A tryptophan sits on a strand of the target, offering a broad, flat ring for a binder to lean against. Around it lie small hydrophobic side chains, charged groups and polar loops. The target is a HYDIN/VesB/CFA65-like Ig-like domain-containing protein from Bdellovibrio, possibly just one domain of it, and the binder is a nanobody. Every structure and binding effect here is a computational prediction, with no experimental measurement behind it.

Target sequence: MKALLFAFLTTLAVSSAHAEEINPVGGTEVIYMGLGSAPYNGTARGSLQLKNTGDQDITKIVWDIKGMGFSAQDNCPTVLKPGKSCQIFVTYWNTFAGPASGTLLVWTSDKNYRVNLSAYGQEPIRPPNPPVPPRFP

Starting nanobody: QVKLQESGGGLVQPGESLTLSCAVSVRIEDLLSVGWYRQAPGKQREMVASIIFNGYEIYLDSVKGRFTVSRDNTKNTVKLQMNSLKPEDTAIYYCNARYDDDGMKVSYWGQGTQVTVSS

Structure prediction before any mutation:
Amino acid sequence: MKALLFAFLTTLAVSSAHAEEINPVGGTEVIYMGLGSAPYNGTARGSLQLKNTGDQDITKIVWDIKGMGFSAQDNCPTVLKPGKSCQIFVTYWNTFAGPASGTLLVWTSDKNYRVNLSAYGQEPIRPPNPPVPPRFP
Amino acid sequence: QVKLQESGGGLVQPGESLTLSCAVSVRIEDLLSVGWYRQAPGKQREMVASIIFNGYEIYLDSVKGRFTVSRDNTKNTVKLQMNSLKPEDTAIYYCNARYDDDGMKVSYWGQGTQVTVSS
Repeated sequence: MKALLFAFLTTLAVSSAHAEEINPVGGTEVIYMGLGSAPYNGTARGSLQLKNTGDQDITKIVWDIKGMGFSAQDNCPTVLKPGKSCQIFVTYWNTFAGPASGTLLVWTSDKNYRVNLSAYGQEPIRPPNPPVPPRFP
Repeated sequence: QVKLQESGGGLVQPGESLTLSCAVSVRIEDLLSVGWYRQAPGKQREMVASIIFNGYEIYLDSVKGRFTVSRDNTKNTVKLQMNSLKPEDTAIYYCNARYDDDGMKVSYWGQGTQVTVSS
């Protein structure tokens, strides 16, 4: 608990910005997740498991995802009870070749996560060049 | 059943400021997030700024430092302060709220308010 913030809210002119409103719950855990390679017009996938290892309910879970080709879905309940888990599933869809990066941001009533996403898109298969004819002196 | 009503749009010149406001029909504390999206003609709707239930703020990279999102939980309002406006900020701006309805994440949208920055 950030007890210092309570004293600042009691009486006088309140500034429009309060530290409590910026990040009122615990810190942010940073995770790196590589999804591997996806064939051209194919996918690569991974998932984040959220497990409640505490003794309190986790009552809010929300996320946003950024990065070209990255998308997500979840199976998280409204309340994630102690000892229970849910997952956020991440998909990378390769529509152009090369390295790809994205970010999945997750906020819960217990903890926040920043997931740095990486993937690699394979190039389309190209036919080989025809053989070069031999040169004669 | 969350109802959202935007106001404050209009026509401005480049470099000017504008404040959008959104009235929310339920307690903002009960929502997963509130914020602002925009859609320019021929483009997909994009998130501009959002406030998460825990107070964390997210901004589109191109508006960071120019736009500020805020909420007033006692008045059930969300505001977007838009400074240093540019022609590329021209769009319909939508208030958005996300809610967890028994494990189903649901988005609610306002009707939109037009912001036009003259070129």

Numbering runs sequentially along each chain, with no antibody scheme. Edits are always to the binder, and each variant is compared with the parent, the best design so far.

Does F53W leave the binder's affinity intact? Prediction: no, affinity drops sharply. In the parent, F53 of CDR2 nestles among target K60, V62, W107, T108 and S109. With tryptophan there, the nanobody cannot be placed reliably. The larger ring may not fit this arrangement of the interface.

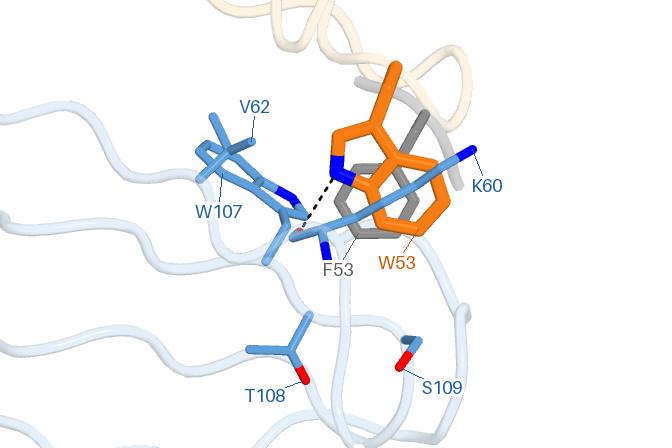
F53W near target K60, V62, W107, T108 and S109, with the old side chain gray, the new one orange and target residues blue. Only one of the repeated predictions is pictured each time, with dashes for its possible hydrogen bonds; the text counts only contacts that most of the models share.

Can you tell me if D100E+D101S compromises binding? Prediction: yes, severely. In CDR3, D100 rests against target T78 and hydrogen-bonds to it, while D101 has no lasting contact. The variant finds no dependable binding position. A longer acid might overshoot the threonine, but either edit could be responsible.

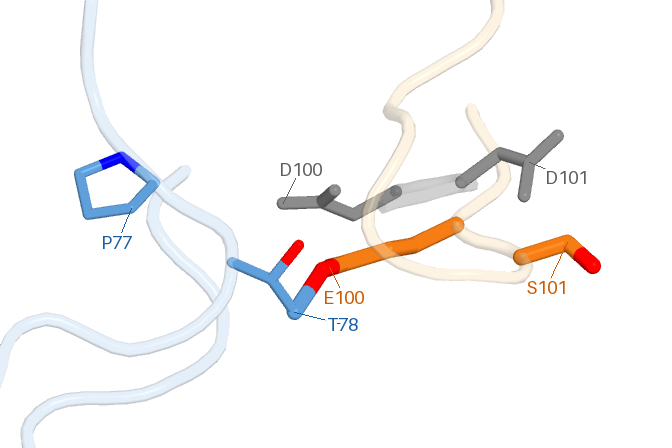
D100E+D101S beside target P77 and T78.

Gain, loss or no change from E29D+I58Y? Prediction: essentially no change, so the parent stays. Position 29 in CDR1 gives up a backbone hydrogen bond to target K60 and now only grazes it. In CDR2, Y58 keeps the isoleucine's contact with target W107 and also reaches target L105. Binder Y37 gains a hydrogen bond to target D64, and binder M47 meets target D64 and W107. These gains and losses may cancel.

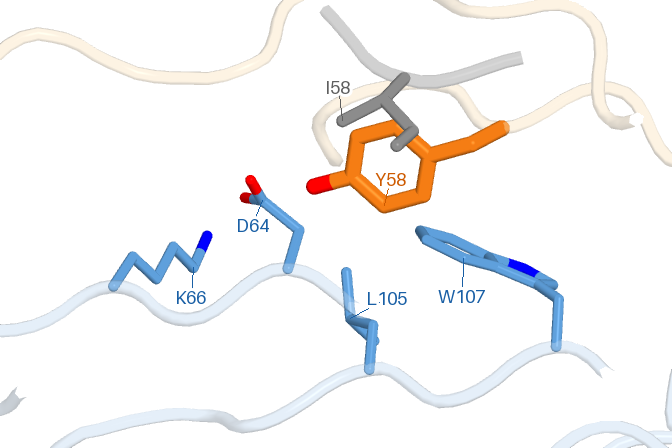
I58Y with target D64, K66, L105 and W107.

Is the N54E+D100E variant going to bind the target worse? Prediction: yes, far worse. The parent's N54, in CDR2, hydrogen-bonds to target N112, and its D100 to target T78. Lengthening both side chains and adding a negative charge leaves no trustworthy model of the complex. D100E now appears in two failed pairs, which makes it suspect without isolating it.

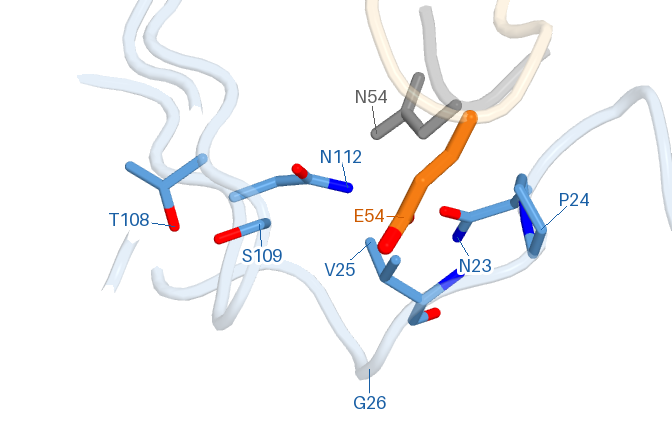
N54E, laid onto the parent's pose, near target T108, S109 and N112.

Is affinity preserved with K105R? Prediction: no, it drops. This CDR3 lysine forms a salt bridge with target D74. Arginine keeps the bridge and adds hydrogen bonds to the backbone of target I61 and C76. However, the nanobody shifts. Binder Y37 gains a hydrogen bond to target D64, but binder E29 and D100 lose theirs to target K60 and T78. The local gain apparently fails to pay for the rearrangement.

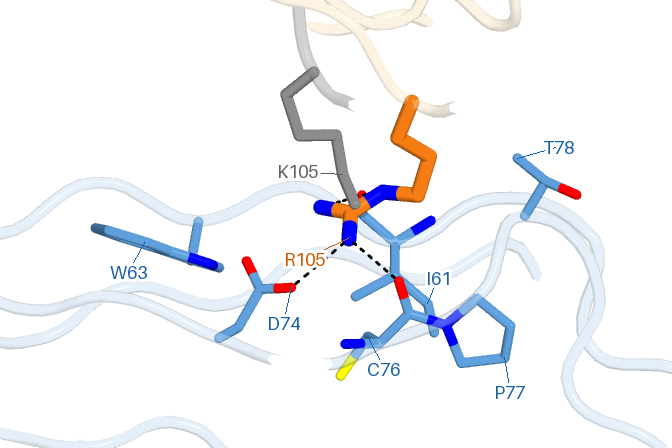
K105R among target I61, D74, C76 and T78.

Would you say L31V+F53L compromises binding? Prediction: yes, badly. L31 in CDR1 only brushes target K60, whereas F53 lies against the patch from target V62 to W107. With both side chains smaller, no convincing complex emerges. Losing the aromatic ring seems the likelier cause, though the pair cannot establish that.

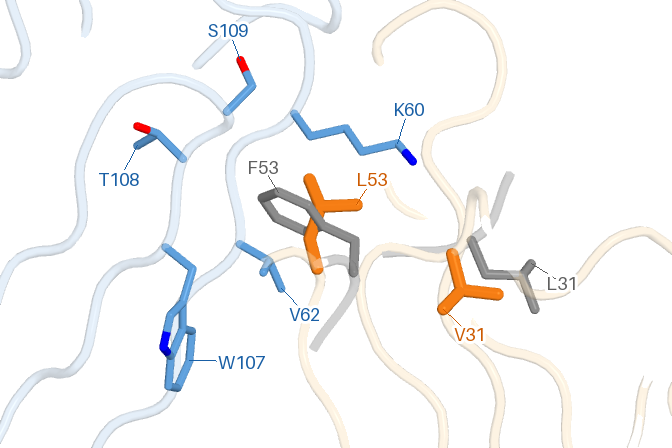
L31V+F53L, laid onto the parent's pose, near target K60, V62 and W107.

Gain, loss or no change from F53W+R98K? Prediction: a gain, and this variant becomes the parent. W53 stays against target K60, T108 and S109, lets go of V62 and W107, and hydrogen-bonds to the K60 backbone, something phenylalanine's ring cannot do. In CDR3, R98 had a salt bridge with target D64 and a hydrogen bond to the target W63 backbone; K98 instead lies against target V62.

The nanobody also shifts. Its Y37 hydrogen-bonds to target D64, while its Y59 backbone and D61 engage target K66, the latter through a salt bridge. Binder E29 and N54 lose their hydrogen bonds. Since F53W alone fares so poorly, lysine at 98 plausibly allows a position that accommodates the tryptophan. What R98K would do alone is unknown.

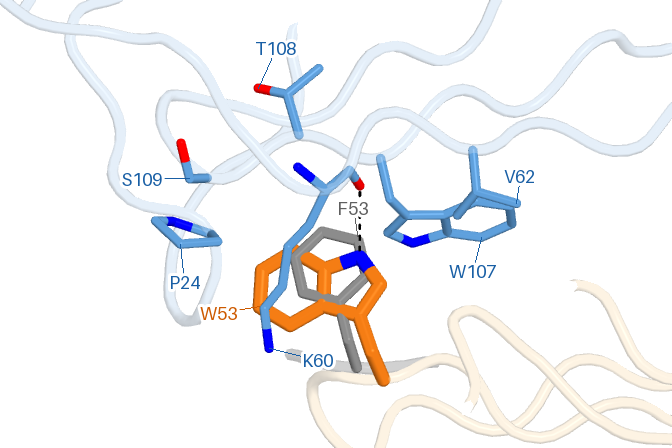
F53W with target K60, V62, W107, T108 and S109.

Is the I52V variant going to bind worse? Prediction: no, about equally. This CDR2 position touches target W107 with either side chain, so the extra carbon of isoleucine seems dispensable. The parent keeps I52.

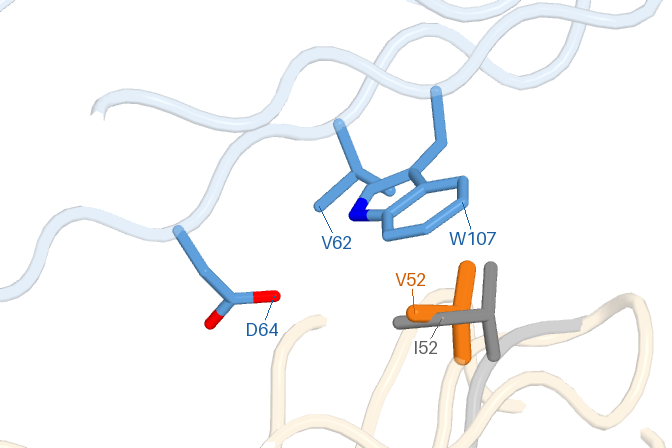
I52V beside target V62, D64 and W107.

Does W53Y+Y56W leave affinity intact? Prediction: no, it falls steeply. In the parent, W53 hydrogen-bonds to the target K60 backbone, and Y56, also in CDR2, leans on target W107. Both positions remain aromatic, yet the variant has no reliable placement. Tyrosine lacks the indole NH at 53, and tryptophan may be too bulky at 56; either could matter.

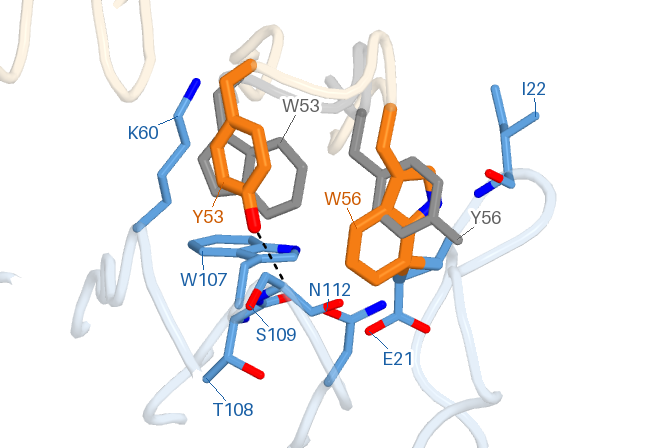
W53Y+Y56W near target K60, W107, T108 and S109.

Can you tell me if Y56W+K105W compromises binding? Prediction: yes, severely. The edits enlarge the ring next to target W107 and remove the positive charge that pairs with target D74. Again the modelled complex is too uncertain to read. Breaking the salt bridge is a reasonable explanation, but Y56W is shared with the previous variant and may contribute.

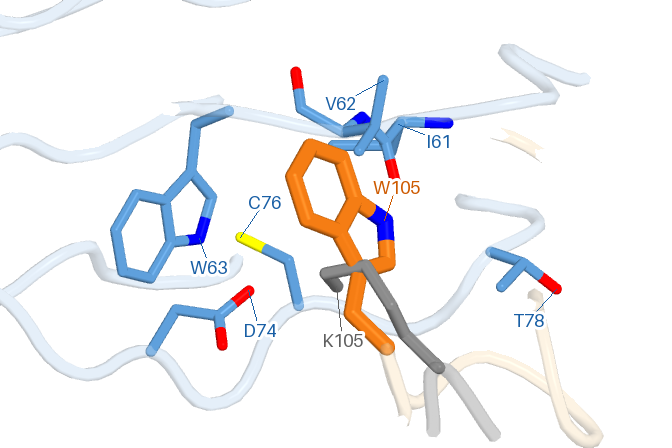
K105W, laid onto the parent's pose, near target I61, D74, C76 and T78.

Gain, loss or no change from K105R, now that the parent carries F53W+R98K? Prediction: a gain, and the edit is carried forward. Arginine again keeps the salt bridge to target D74 and hydrogen-bonds to the backbone of target I61 and C76. This time it also lies against target I61 and T78, with no notable shift of the nanobody. Binder D100 and G103 lose their hydrogen bonds to target T78. The branched guanidinium group suits a site offering both an acid and backbone carbonyls, but apparently pays off only when the rest of the binder is suitably placed.

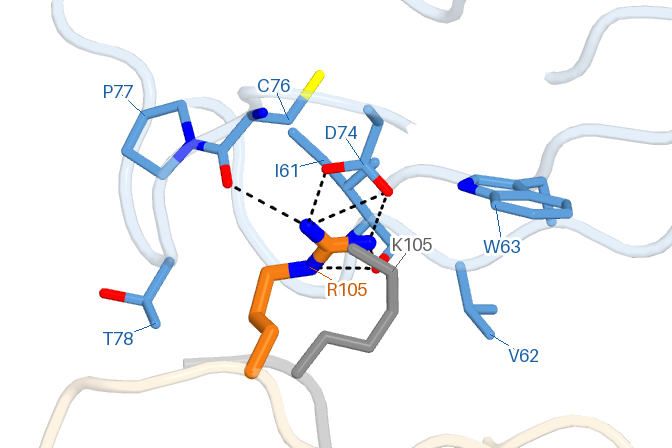
K105R among target I61, D74, C76 and T78.

Is the Y56K+G103D variant going to bind worse? Prediction: yes, worse. Lysine keeps only a glancing contact with target W107, and position 103 in CDR3 merely skims target T78 before and after. Binder W53 moves onto target V62 and W107, giving up S109 and its hydrogen bond to the K60 backbone. The effects thus seem to spread along CDR2.

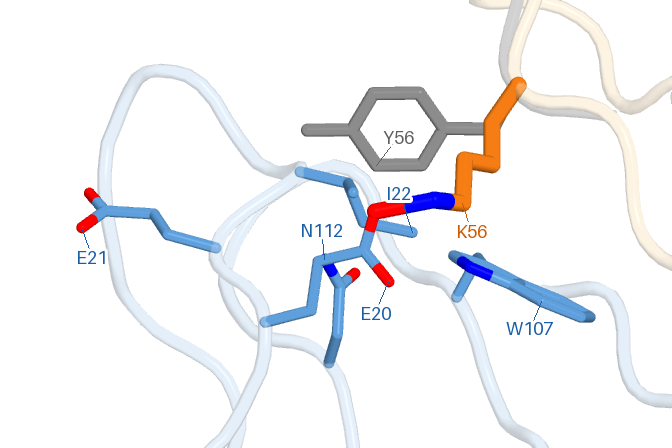
Y56K near target E21, W107 and N112.

Does Y56K alone leave affinity intact? Prediction: no, it drops sharply. The tyrosine's contact with target W107 again all but disappears, and binder W53 again loses its hydrogen bond to target K60. This suggests that Y56 both covers the target tryptophan and helps hold W53 in place. The contacts do not clearly explain why the loss is milder with G103D.

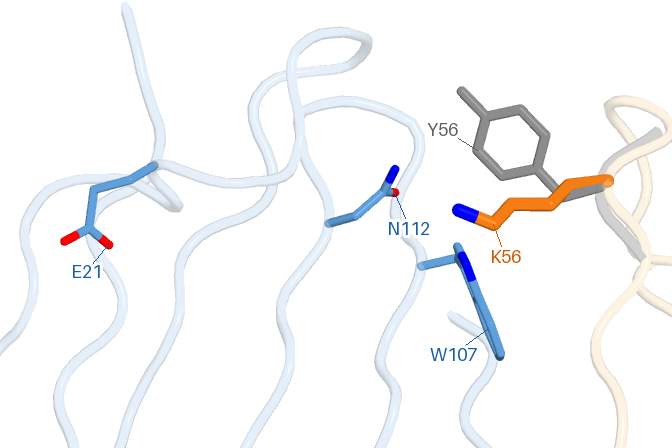
Y56K with target E21, W107 and N112.

Would you say K98I compromises binding? Prediction: yes, severely. In the current parent, K98 lies against target V62 and also forms a salt bridge with target D64. With isoleucine, no credible binding position is found. A short, branched hydrocarbon might suit the valine, but it offers the aspartate nothing, so reach and charge probably both matter.

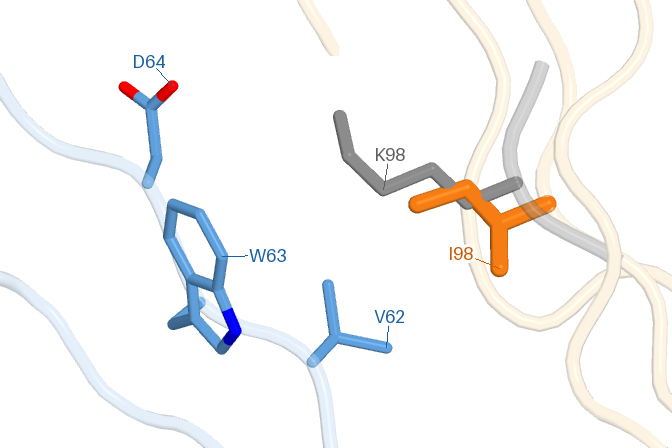
K98I beside target V62, W63 and D64.

Gain, loss or no change from Y56R? Prediction: a loss. Arginine maintains contact with target W107, and binder G103 regains a backbone hydrogen bond to target T78. The contacts alone do not explain the decline. A flat guanidinium may imitate a ring better than lysine does while still falling short of tyrosine.

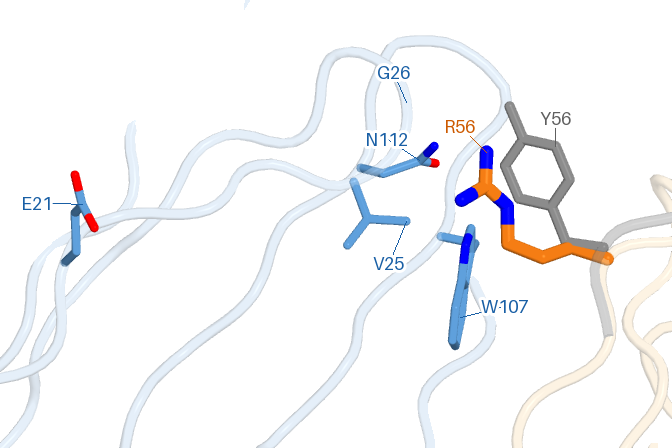
Y56R near target E21, W107 and N112.

The best design overall carries F53W+R98K+K105R. It is predicted to bind far better than the starting nanobody, although its modelled interface earns only moderate confidence.

Final nanobody: QVKLQESGGGLVQPGESLTLSCAVSVRIEDLLSVGWYRQAPGKQREMVASIIWNGYEIYLDSVKGRFTVSRDNTKNTVKLQMNSLKPEDTAIYYCNAKYDDDGMRVSYWGQGTQVTVSS

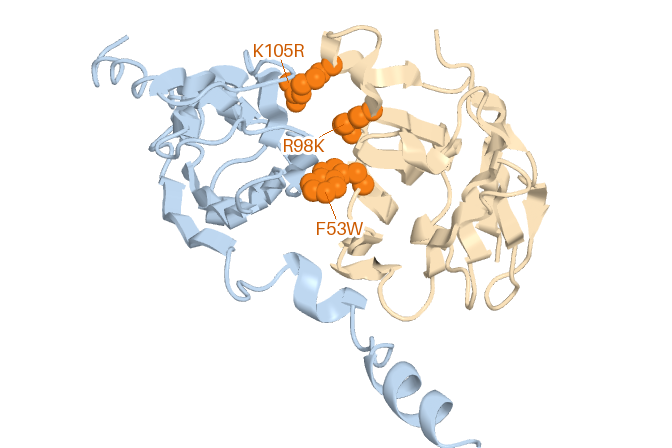
The final complex, with the target pale blue, the binder pale orange and the side chains that differ from the start as orange spheres.

What does this target want from a binder? The predictions favor covering target W107 with hydrophobic and aromatic side chains at binder positions 52, 56 and 58. Tyrosine is the best residue tried at 56, while isoleucine and valine both serve at 52. At 53 they favor tryptophan, hydrogen-bonded to the target K60 backbone, provided lysine accompanies it at 98. The target's acids call for long, positive side chains: K98 for D64 and, once W53 and K98 are present, R105 for D74 and the nearby backbone. The binder's framework contributes too, with Y37, M47 and D61 meeting target D64 and K66, and Q44 reaching the target G69 backbone.

The predictions argue against a positive charge at 56 and against hydrophobic replacement of K98. D100E, Y56W, K105W and smaller residues at 53 also deserve caution, though each is tested only alongside another edit. Above all, judge an edit together with its parent, because the same side chain can lower predicted binding in one setting and raise it in another.